# Stepwise swaps in a nanobody designed against a DUF721 domain-containing protein

The target was a DUF721 domain-containing protein from Bacteroidota, modelled with this sequence: MRRQKAVLLGDLFGEFLKSEGLEQGIKRMEVFEAWDTTVGVRITELTSEKFFKDGRLYCKISSSVARTQLFTQRLEIIKKINDIMGSKIVKEIIFK

The starting binder was a 125-residue nanobody (VHH): EVQLVESGGGVVQPGGSLRLSCAASGFTFSKYQMSWVRQAPGKGPEWVSSISQDGGLTLYADSVKGRFTISRDNSKNTLYLQMNSLRPEDTALYYCARDPPASEYRGRGDFYDHSSQGTLVTVSS

A model of the two together, with the target as the first chain:
Amino acid sequence: MRRQKAVLLGDLFGEFLKSEGLEQGIKRMEVFEAWDTTVGVRITELTSEKFFKDGRLYCKISSSVARTQLFTQRLEIIKKINDIMGSKIVKEIIFK
Amino acid sequence: EVQLVESGGGVVQPGGSLRLSCAASGFTFSKYQMSWVRQAPGKGPEWVSSISQDGGLTLYADSVKGRFTISRDNSKNTLYLQMNSLRPEDTALYYCARDPPASEYRGRGDFYDHSSQGTLVTVSS
């Protein structure tokens, strides 16, 4: 279950085309890569699923101890992701 | 080349404090996430804490959260671990390690591409 590397592949191709999906899909990919860069290898290994829609980044974190620490620091994570992206594209992070 | 040299270990009573330092050279320190790892006698390595490139994001193992504080000073190329409320089970060889960039990580094995030799921390009465 390595869905974070294949999020674009898990989405239907036709939905991307219909919604200008190539650009939106590329932006989702860049947000997911910015997450990995921001949180580092330890947390990337613990992040089992990522989803991004309407400025909300959803992250499933398999360790409750890690999830609690990330939640407390979520504003710093948002800032770092948006610095990488060059715009304020992520508005909130939802931890599951 | 890449060098990580730690200091600050020693013998301390339960409830005491120690501050570990790790001096880095041979690479651009501010471009790497850094970690502290410990190894107790007869056990494998245990991750203790990690810190982001600019120090703004920190993470701790459950066993040390609330007692240990990781920090860094990029102007001095130095990583720190403040250890408070020490317990006998904290007795271990402590070493600092450089994390590989997430984009270069390819396996589920060792998360660290370079590490120091370690400094012994003994917590006993």
């Amino acid at each position: 279950m390595r869905r974070q590397k294949a999020v674009l592949l898990g989405d239907l191709f036709g939905e991307f085309l219909k919604s200008e999906g190539l650009e939106q899909g590329i932006k989702r990919m860049e947000v997911f890569e910015a997450w990995d860069t921001t949180v580092g290898v330890r947390i990337t290994e613990l992040t089992s699923e990522k989803f991004f829609k309407d400025g909300r980044l959803y992250c499933k974190i398999s360790s409750s101890v890690a999830r609690t620490q990330l939640f407390t620091q979520r504003l710093e994570i948002i800032k770092k992701i948006n610095d990488i992206m060059g715009s304020k594209i992520v508005k909130e992070i939802i931890f599951k | 080349e890449v060098q990580l040299v730690e200091s600050g270990g020693g013998v301390v009573q339960p409830g005491g404090s120690l501050r570990l330092s790790c001096a880095a050279s041979g690479f651009t320190f501010s471009k790497y996430q850094m970690s502290w790892v410990r190894q107790a006698p007869g056990k494998g390595p245990e991750w203790v804490s990690s810190i982001s490139q600019d120090g703004g994001l920190t993470l701790y193992a459950d066993s040390v959260k609330g007692r240990f504080t990781i920090s860094r000073d990029n102007s001095k190329n130095t990583l720190y671990l403040q250890m408070n409320s020490l317990r006998p089970e904290d007795t271990a060889l402590y070493y600092c390690a450089r994390d590989p960039p997430a984009s270069e990580y390819r396996g589920r094995g060792d998360f660290y591409d370079h590490s120091s030799q370690g400094t012994l921390v003994t917590v006993s009465s």

The site was largely helical and comprised two stretches of the target, D36 to E45 and V65 to K80. The binder's CDR2 lay against target T38, V39 and the second stretch, while CDR3 and nearby framework residues met target D36, V41, R42 and E45. Numbering is sequential along each chain and follows no antibody scheme.

All structures were computed, and every effect on binding was estimated from those models rather than measured. Each step applied one or two swaps to the parent, meaning the best design up to that point.

## Step 1: S52F

Binder S52, in CDR2, only grazed target K80. Changing it to phenylalanine gave a poorer predicted binder, and the parent was kept. F52 rested against target T38 and K80, while binder R108 lost its salt bridge to target E45. The ring may have fitted awkwardly, but the contacts did not clearly explain the decline.

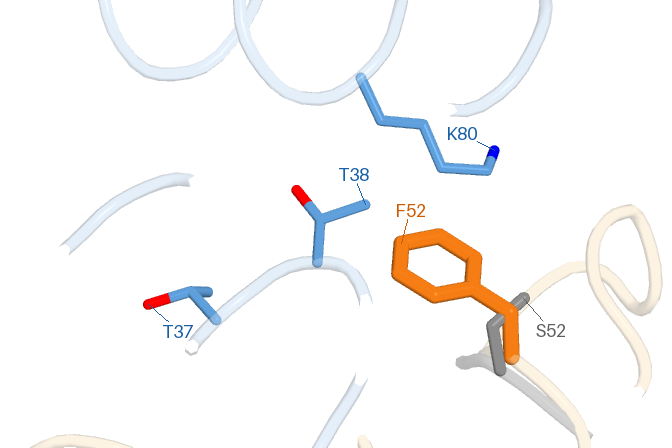
S52F beside target T37, T38 and K80, with the old side chain in gray, the new one in orange and target residues in blue. The close-ups each come from a single predicted structure, whose polar contacts are dashed; the text counts only contacts that most of the models share.

## Step 2: E104R

This swap reversed the charge of binder E104, a CDR3 residue with no lasting target contact. Predicted binding was about the same, so the parent stayed. R104 also found no steady partner, which probably explained why its charge mattered little.

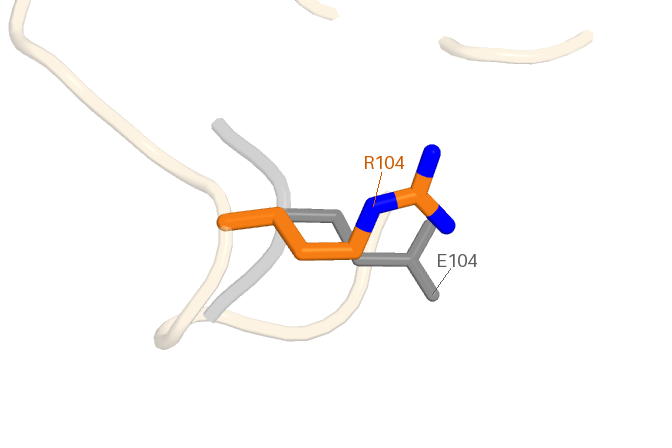
E104R, with no target residue near enough to be drawn.

## Step 3: G56E/L59Y

Two CDR2 residues changed: G56, which brushed target Q73, E76 and K80, became glutamate, and L59, which lay against target I43, Q69 and L70, became tyrosine. The variant was a far poorer predicted binder and was dropped. It could not be placed reliably on the target. An acid near target E76 or an oversized ring at binder position 59 could each have been responsible.

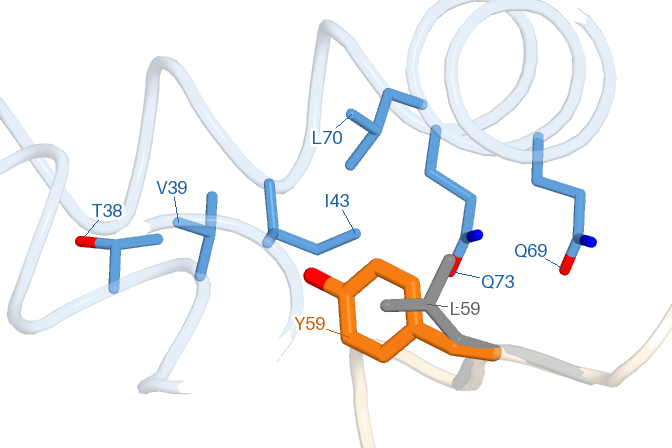
L59Y overlaid on the parent's pose, with target T38, V39, I43, Q69, L70 and Q73.

## Step 4: D99L

Leucine replaced binder D99, a CDR3 residue in marginal contact with target V41. A much poorer predicted binder resulted, and the swap was discarded. No dependable binding orientation emerged. So slight a contact did not account for the loss; the aspartate may instead have supported the shape of CDR3.

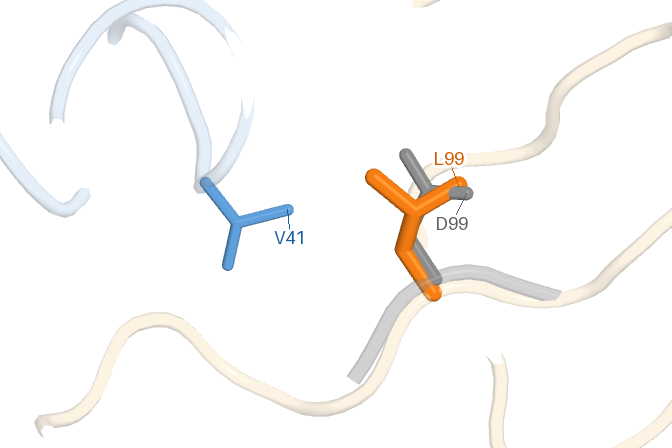
D99L overlaid on the parent's pose, beside target V41.

## Step 5: D99I

The same binder aspartate, at the edge of target V41, was changed to isoleucine. This too was a far poorer predicted binder, leaving the parent in place. The complex was again uncertain. The agreement between two hydrophobic replacements suggested that the loop depended on the charge or polarity of D99.

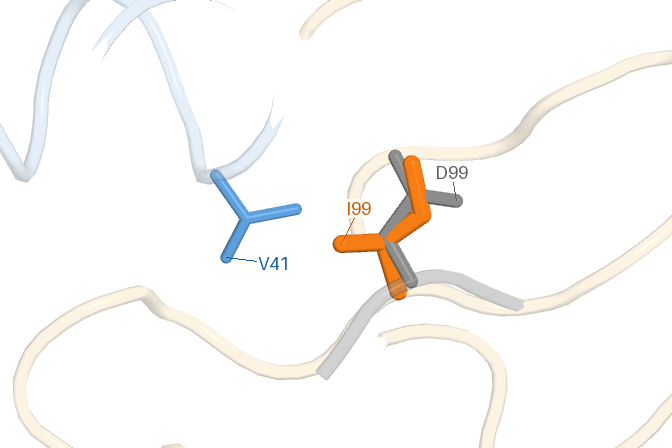
D99I overlaid on the parent's pose, beside target V41.

## Step 6: L57Q/L59Y

In CDR2, binder L57 became glutamine and L59 became tyrosine. The first had touched target T38, V39, Q73 and I77, and the second target I43, Q69 and L70. The pair made a much poorer predicted binder and was not retained. No reliable placement was found. The leucines plausibly formed a hydrophobic core spanning both stretches of the site, although the two swaps' effects could not be separated.

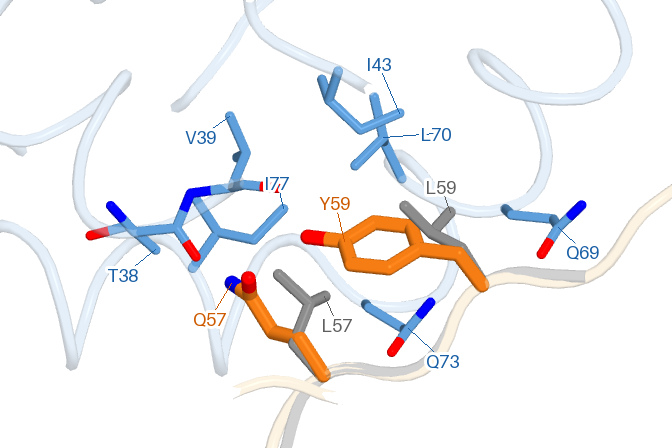
L57Q/L59Y overlaid on the parent's pose, with target T38, V39, I43, Q69, L70, Q73 and I77.

## Step 7: Q53W

Binder Q53, in CDR2, had no consistent target contact and was exchanged for tryptophan. The variant was a better predicted binder and became the parent. W53 packed against target T37, T38 and K80, and binder Q33 gained a hydrogen bond to the backbone of target V39. The broad indole ring probably covered surface that glutamine had left unused. Binder R108 lost its salt bridge to target E45, as in step 1, suggesting that this pairing was dispensable.

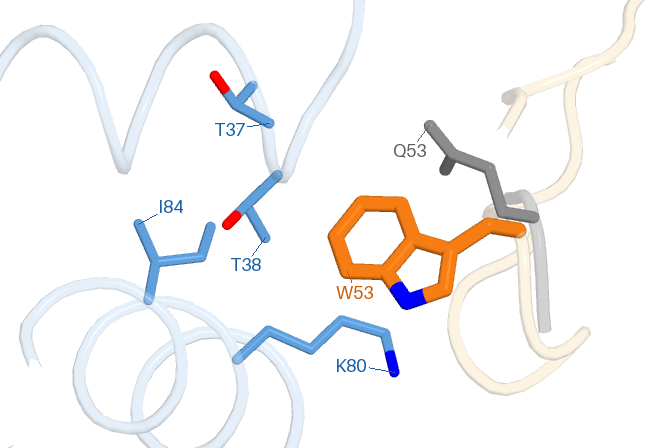
Q53W with target T37, T38, K80 and I84.

## Step 8: P100K

In the new parent, CDR3 residue P100 rested on target V41. Lysine in its place gave a better predicted binder, and P100K was carried forward with Q53W. K100 itself hardly reached target V41, but binder Y105 now packed against target E45 and hydrogen-bonded to it. The bond from binder Q33 to target V39 disappeared. The benefit therefore seemed indirect, perhaps because removing proline let CDR3 settle differently.

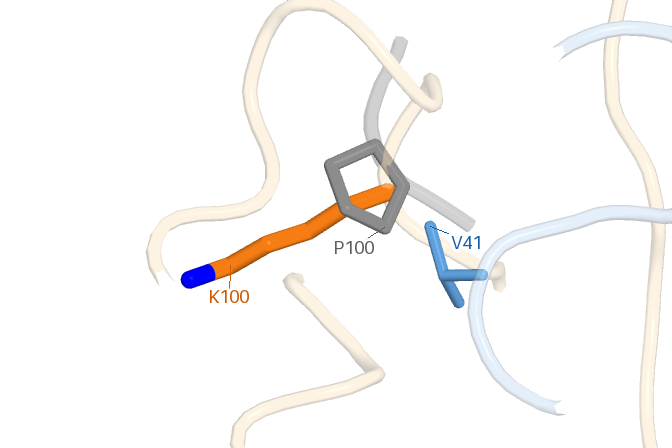
P100K beside target V41.

## Step 9: Y105V

Valine replaced binder Y105, the CDR3 residue that lay against target V41 and E45 and hydrogen-bonded to the latter. The result was a poorer predicted binder and was set aside. V105 kept only the contact with target V41, presumably because it lacked the reach and the hydroxyl needed to engage E45.

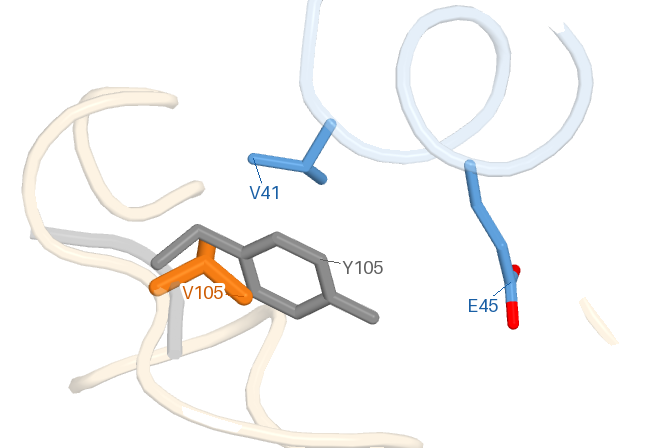
Y105V with target V41 and E45.

## Step 10: L57T/K100M

Binder L57, touching target T38, Q73 and I77, became threonine, while binder K100, which skimmed target V41, became methionine. The parent was retained, as this was a far poorer predicted binder. Its position on the target was unresolved. Shortening the well-packed leucine and making it polar was a plausible cause, but K100M could also have contributed.

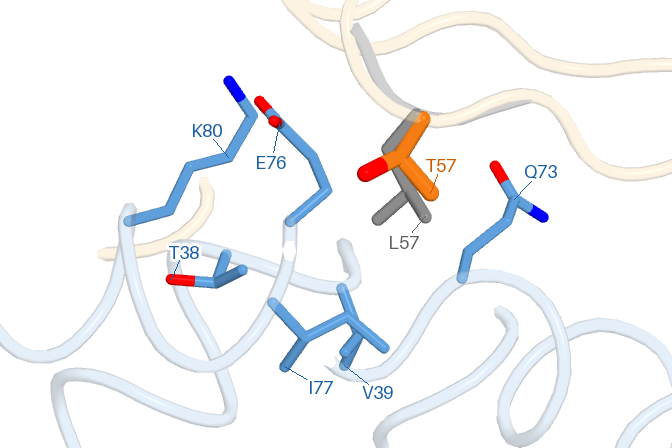
L57T overlaid on the parent's pose, with target T38, V39, Q73, E76, I77 and K80.

## Step 11: Y105D

Binder Y105, the partner of target V41 and E45, was changed to aspartate. This produced a much poorer predicted binder, which was discarded. D105 held no steady contact with the target. Valine had at least preserved packing with target V41, whereas aspartate gave that up and was probably repelled by target E45.

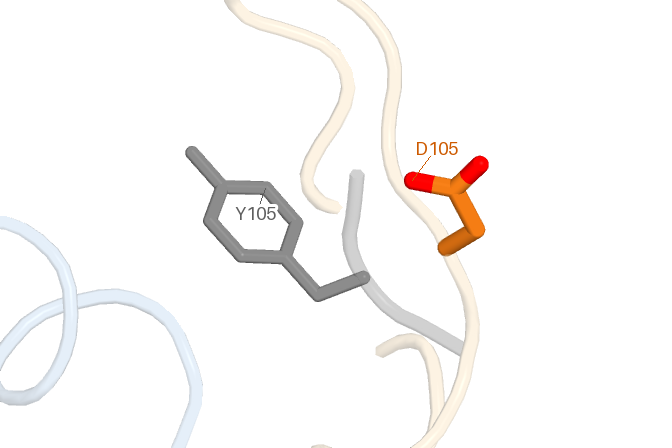
Y105D, with the parent laid onto the variant's pose and no target residue near enough to be drawn.

## Step 12: Q33Y/A102P

Tyrosine replaced CDR1 residue Q33, which lightly touched target V39, G40 and V41, and proline replaced CDR3 residue A102, which sat against target D36. Together they made a better predicted binder, and both entered the parent.

Y33 packed along target T38, V39 and G40 and hydrogen-bonded to the backbone of T38 and V39. P102 kept target D36 and added V41. Binder L57 gained contact with target E76 and K80, while binder L59 lost target L70. The tyrosine appeared well suited to the exposed backbone, and proline may have stiffened CDR3, but neither swap was tested alone.

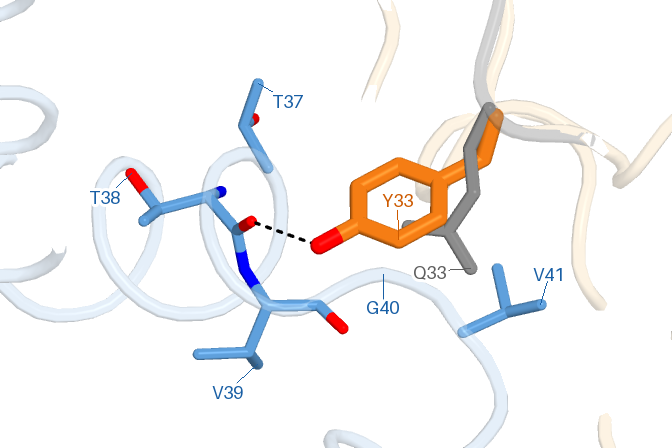
Q33Y with target T37, T38, V39, G40 and V41.

## Step 13: D54G

Binder D54, in CDR2, formed a salt bridge with target K80 but also sat near the like charge of target E76. Reducing it to glycine yielded a far poorer predicted binder, and the parent stood. G54 had no stable contact. Binder W53 came away from target T38 and K80, and binder Y33 lost its bond to target V39, although binder L59 gained packing with target Q69. The salt bridge apparently outweighed any repulsion and helped seat the aromatic residues.

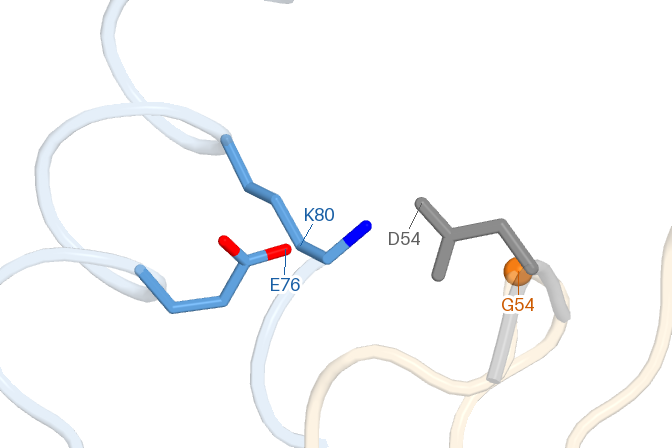
D54G with target E76 and K80.

## Step 14: D54G/Y105R

Glycine again replaced binder D54, the salt-bridge partner of target K80, and arginine replaced binder Y105, which touched target V41 and E45. The combination was a much poorer predicted binder and was dropped. R105 kept both contacts and formed a salt bridge with target E45, and binder D99, P102 and R108 gained packing nearby. However, G54 had no steady partner, binder Y33 and W53 both lost packing with target T38, and Y33 lost its bond to target V39. Given step 13, D54G probably dominated; the value of R105 alone remained unknown.

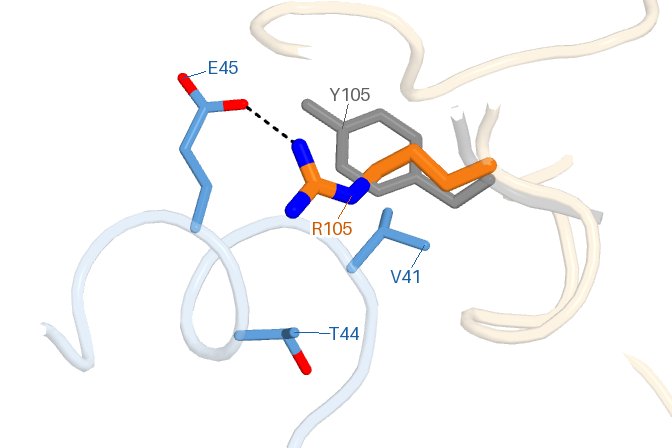
Y105R with target V41, T44 and E45.

## Step 15: D54S

Serine was substituted for binder D54, next to target E76 and K80. It also gave a far poorer predicted binder, so aspartate remained. S54 hydrogen-bonded to target K80, and binder D99 gained contact with target V41. Yet binder W53 lost target K80, and binder Y33 lost its packing with target T38 and its bond to V39. A neutral hydrogen bond seemed an inadequate substitute for the charge pair.

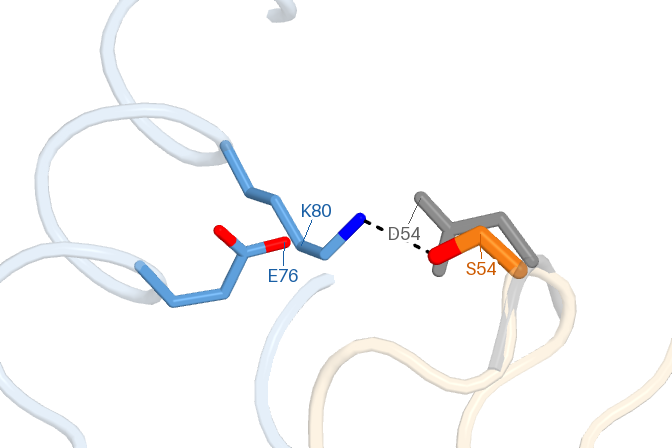
D54S with target E76 and K80.

## Step 16: Y33F/K100P

Binder Y33, hydrogen-bonded to the backbone of target T38 and V39, became phenylalanine, and binder K100, at the fringe of target V41, reverted to proline. This poorer predicted binder was not adopted. F33 still covered target T38, V39 and G40 but made no hydrogen bonds, and P100 rested on target V41 again. Binder L57 gained target V39 while losing T38, E76 and K80. The missing hydroxyl probably mattered, but the reversal of step 8 could also have explained the decline.

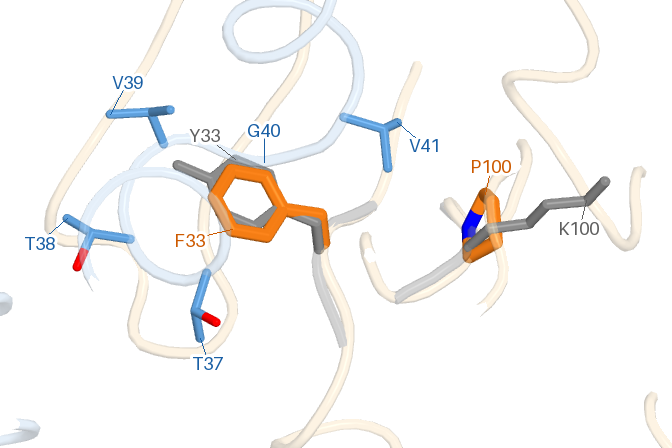
Y33F/K100P with target T37, T38, V39, G40 and V41.

## Step 17: G56D

Aspartate replaced binder G56, which lay just within reach of target Q73, E76 and K80. The variant was a much poorer predicted binder and was rejected. It had no well-defined placement. Crowding, repulsion from target E76 or loss of a glycine-dependent turn could explain this, and each would also fit the G56E variant in step 3.

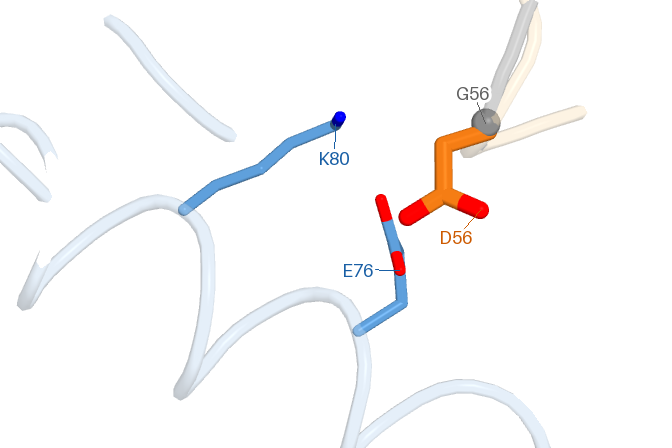
G56D overlaid on the parent's pose, with target E76 and K80.

## Step 18: L57K

Binder L57, nestled among target T38, Q73, E76, I77 and K80, was changed to lysine. A far poorer predicted binder resulted, and leucine was kept. No trustworthy complex was obtained. Burying a charge beside target I77 and K80 was probably costly despite the nearby E76, consistent with the earlier variants that carried polar residues at binder position 57.

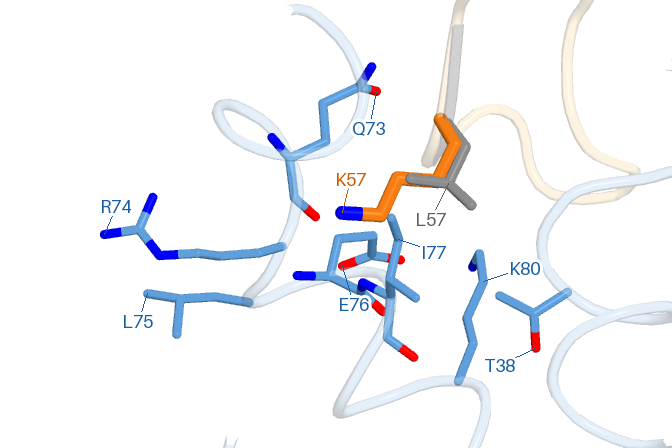
L57K overlaid on the parent's pose, with target residues including T38, Q73, E76, I77 and K80.

## Final design: Q33Y/Q53W/P100K/A102P

The best design overall was the one formed in step 12: EVQLVESGGGVVQPGGSLRLSCAASGFTFSKYYMSWVRQAPGKGPEWVSSISWDGGLTLYADSVKGRFTISRDNSKNTLYLQMNSLRPEDTALYYCARDKPPSEYRGRGDFYDHSSQGTLVTVSS

It was a far better predicted binder than the starting nanobody, and its interface was modelled with confidence.

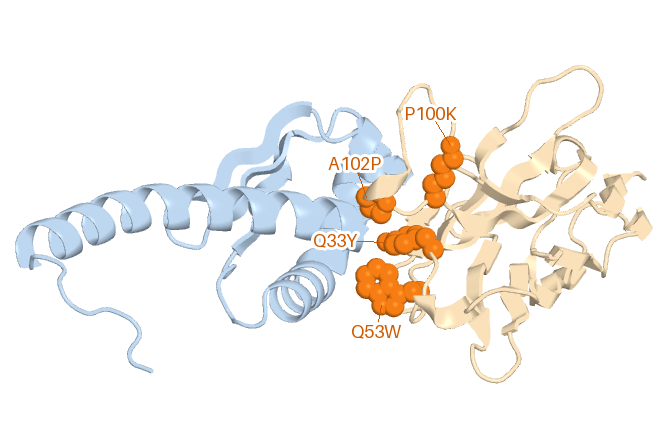
The final complex, with the target in pale blue, the binder in pale orange and the Q33Y/Q53W/P100K/A102P side chains as orange spheres.

## What the predictions favored

The predictions favored a CDR2 with leucine at position 57 against target T38, Q73 and I77, aspartate at 54 paired with target K80, and a large aromatic at 53 over target T37, T38 and K80. Binder L59 covered target I43, though it was never varied alone. Throughout the accepted changes, the backbone of binder T58 and Y60 bonded to target Q73 and Q69, and binder W47, F111 and Y112 engaged target R42; these positions were not tested.

Tyrosine suited places where a ring could pack and also hydrogen-bond: binder position 105 at target V41 and E45, and position 33, introduced together with P102, at the backbone of target T38 and V39. Lysine was preferred to proline at binder position 100.

On the binder, the models argued against polar or charged residues at 57, acids at 56 or 105, small neutral residues at 54, branched hydrophobic residues at 99 and phenylalanine at 52. Binder G56 and D99 were best left unchanged, even though both made only faint contact with the target.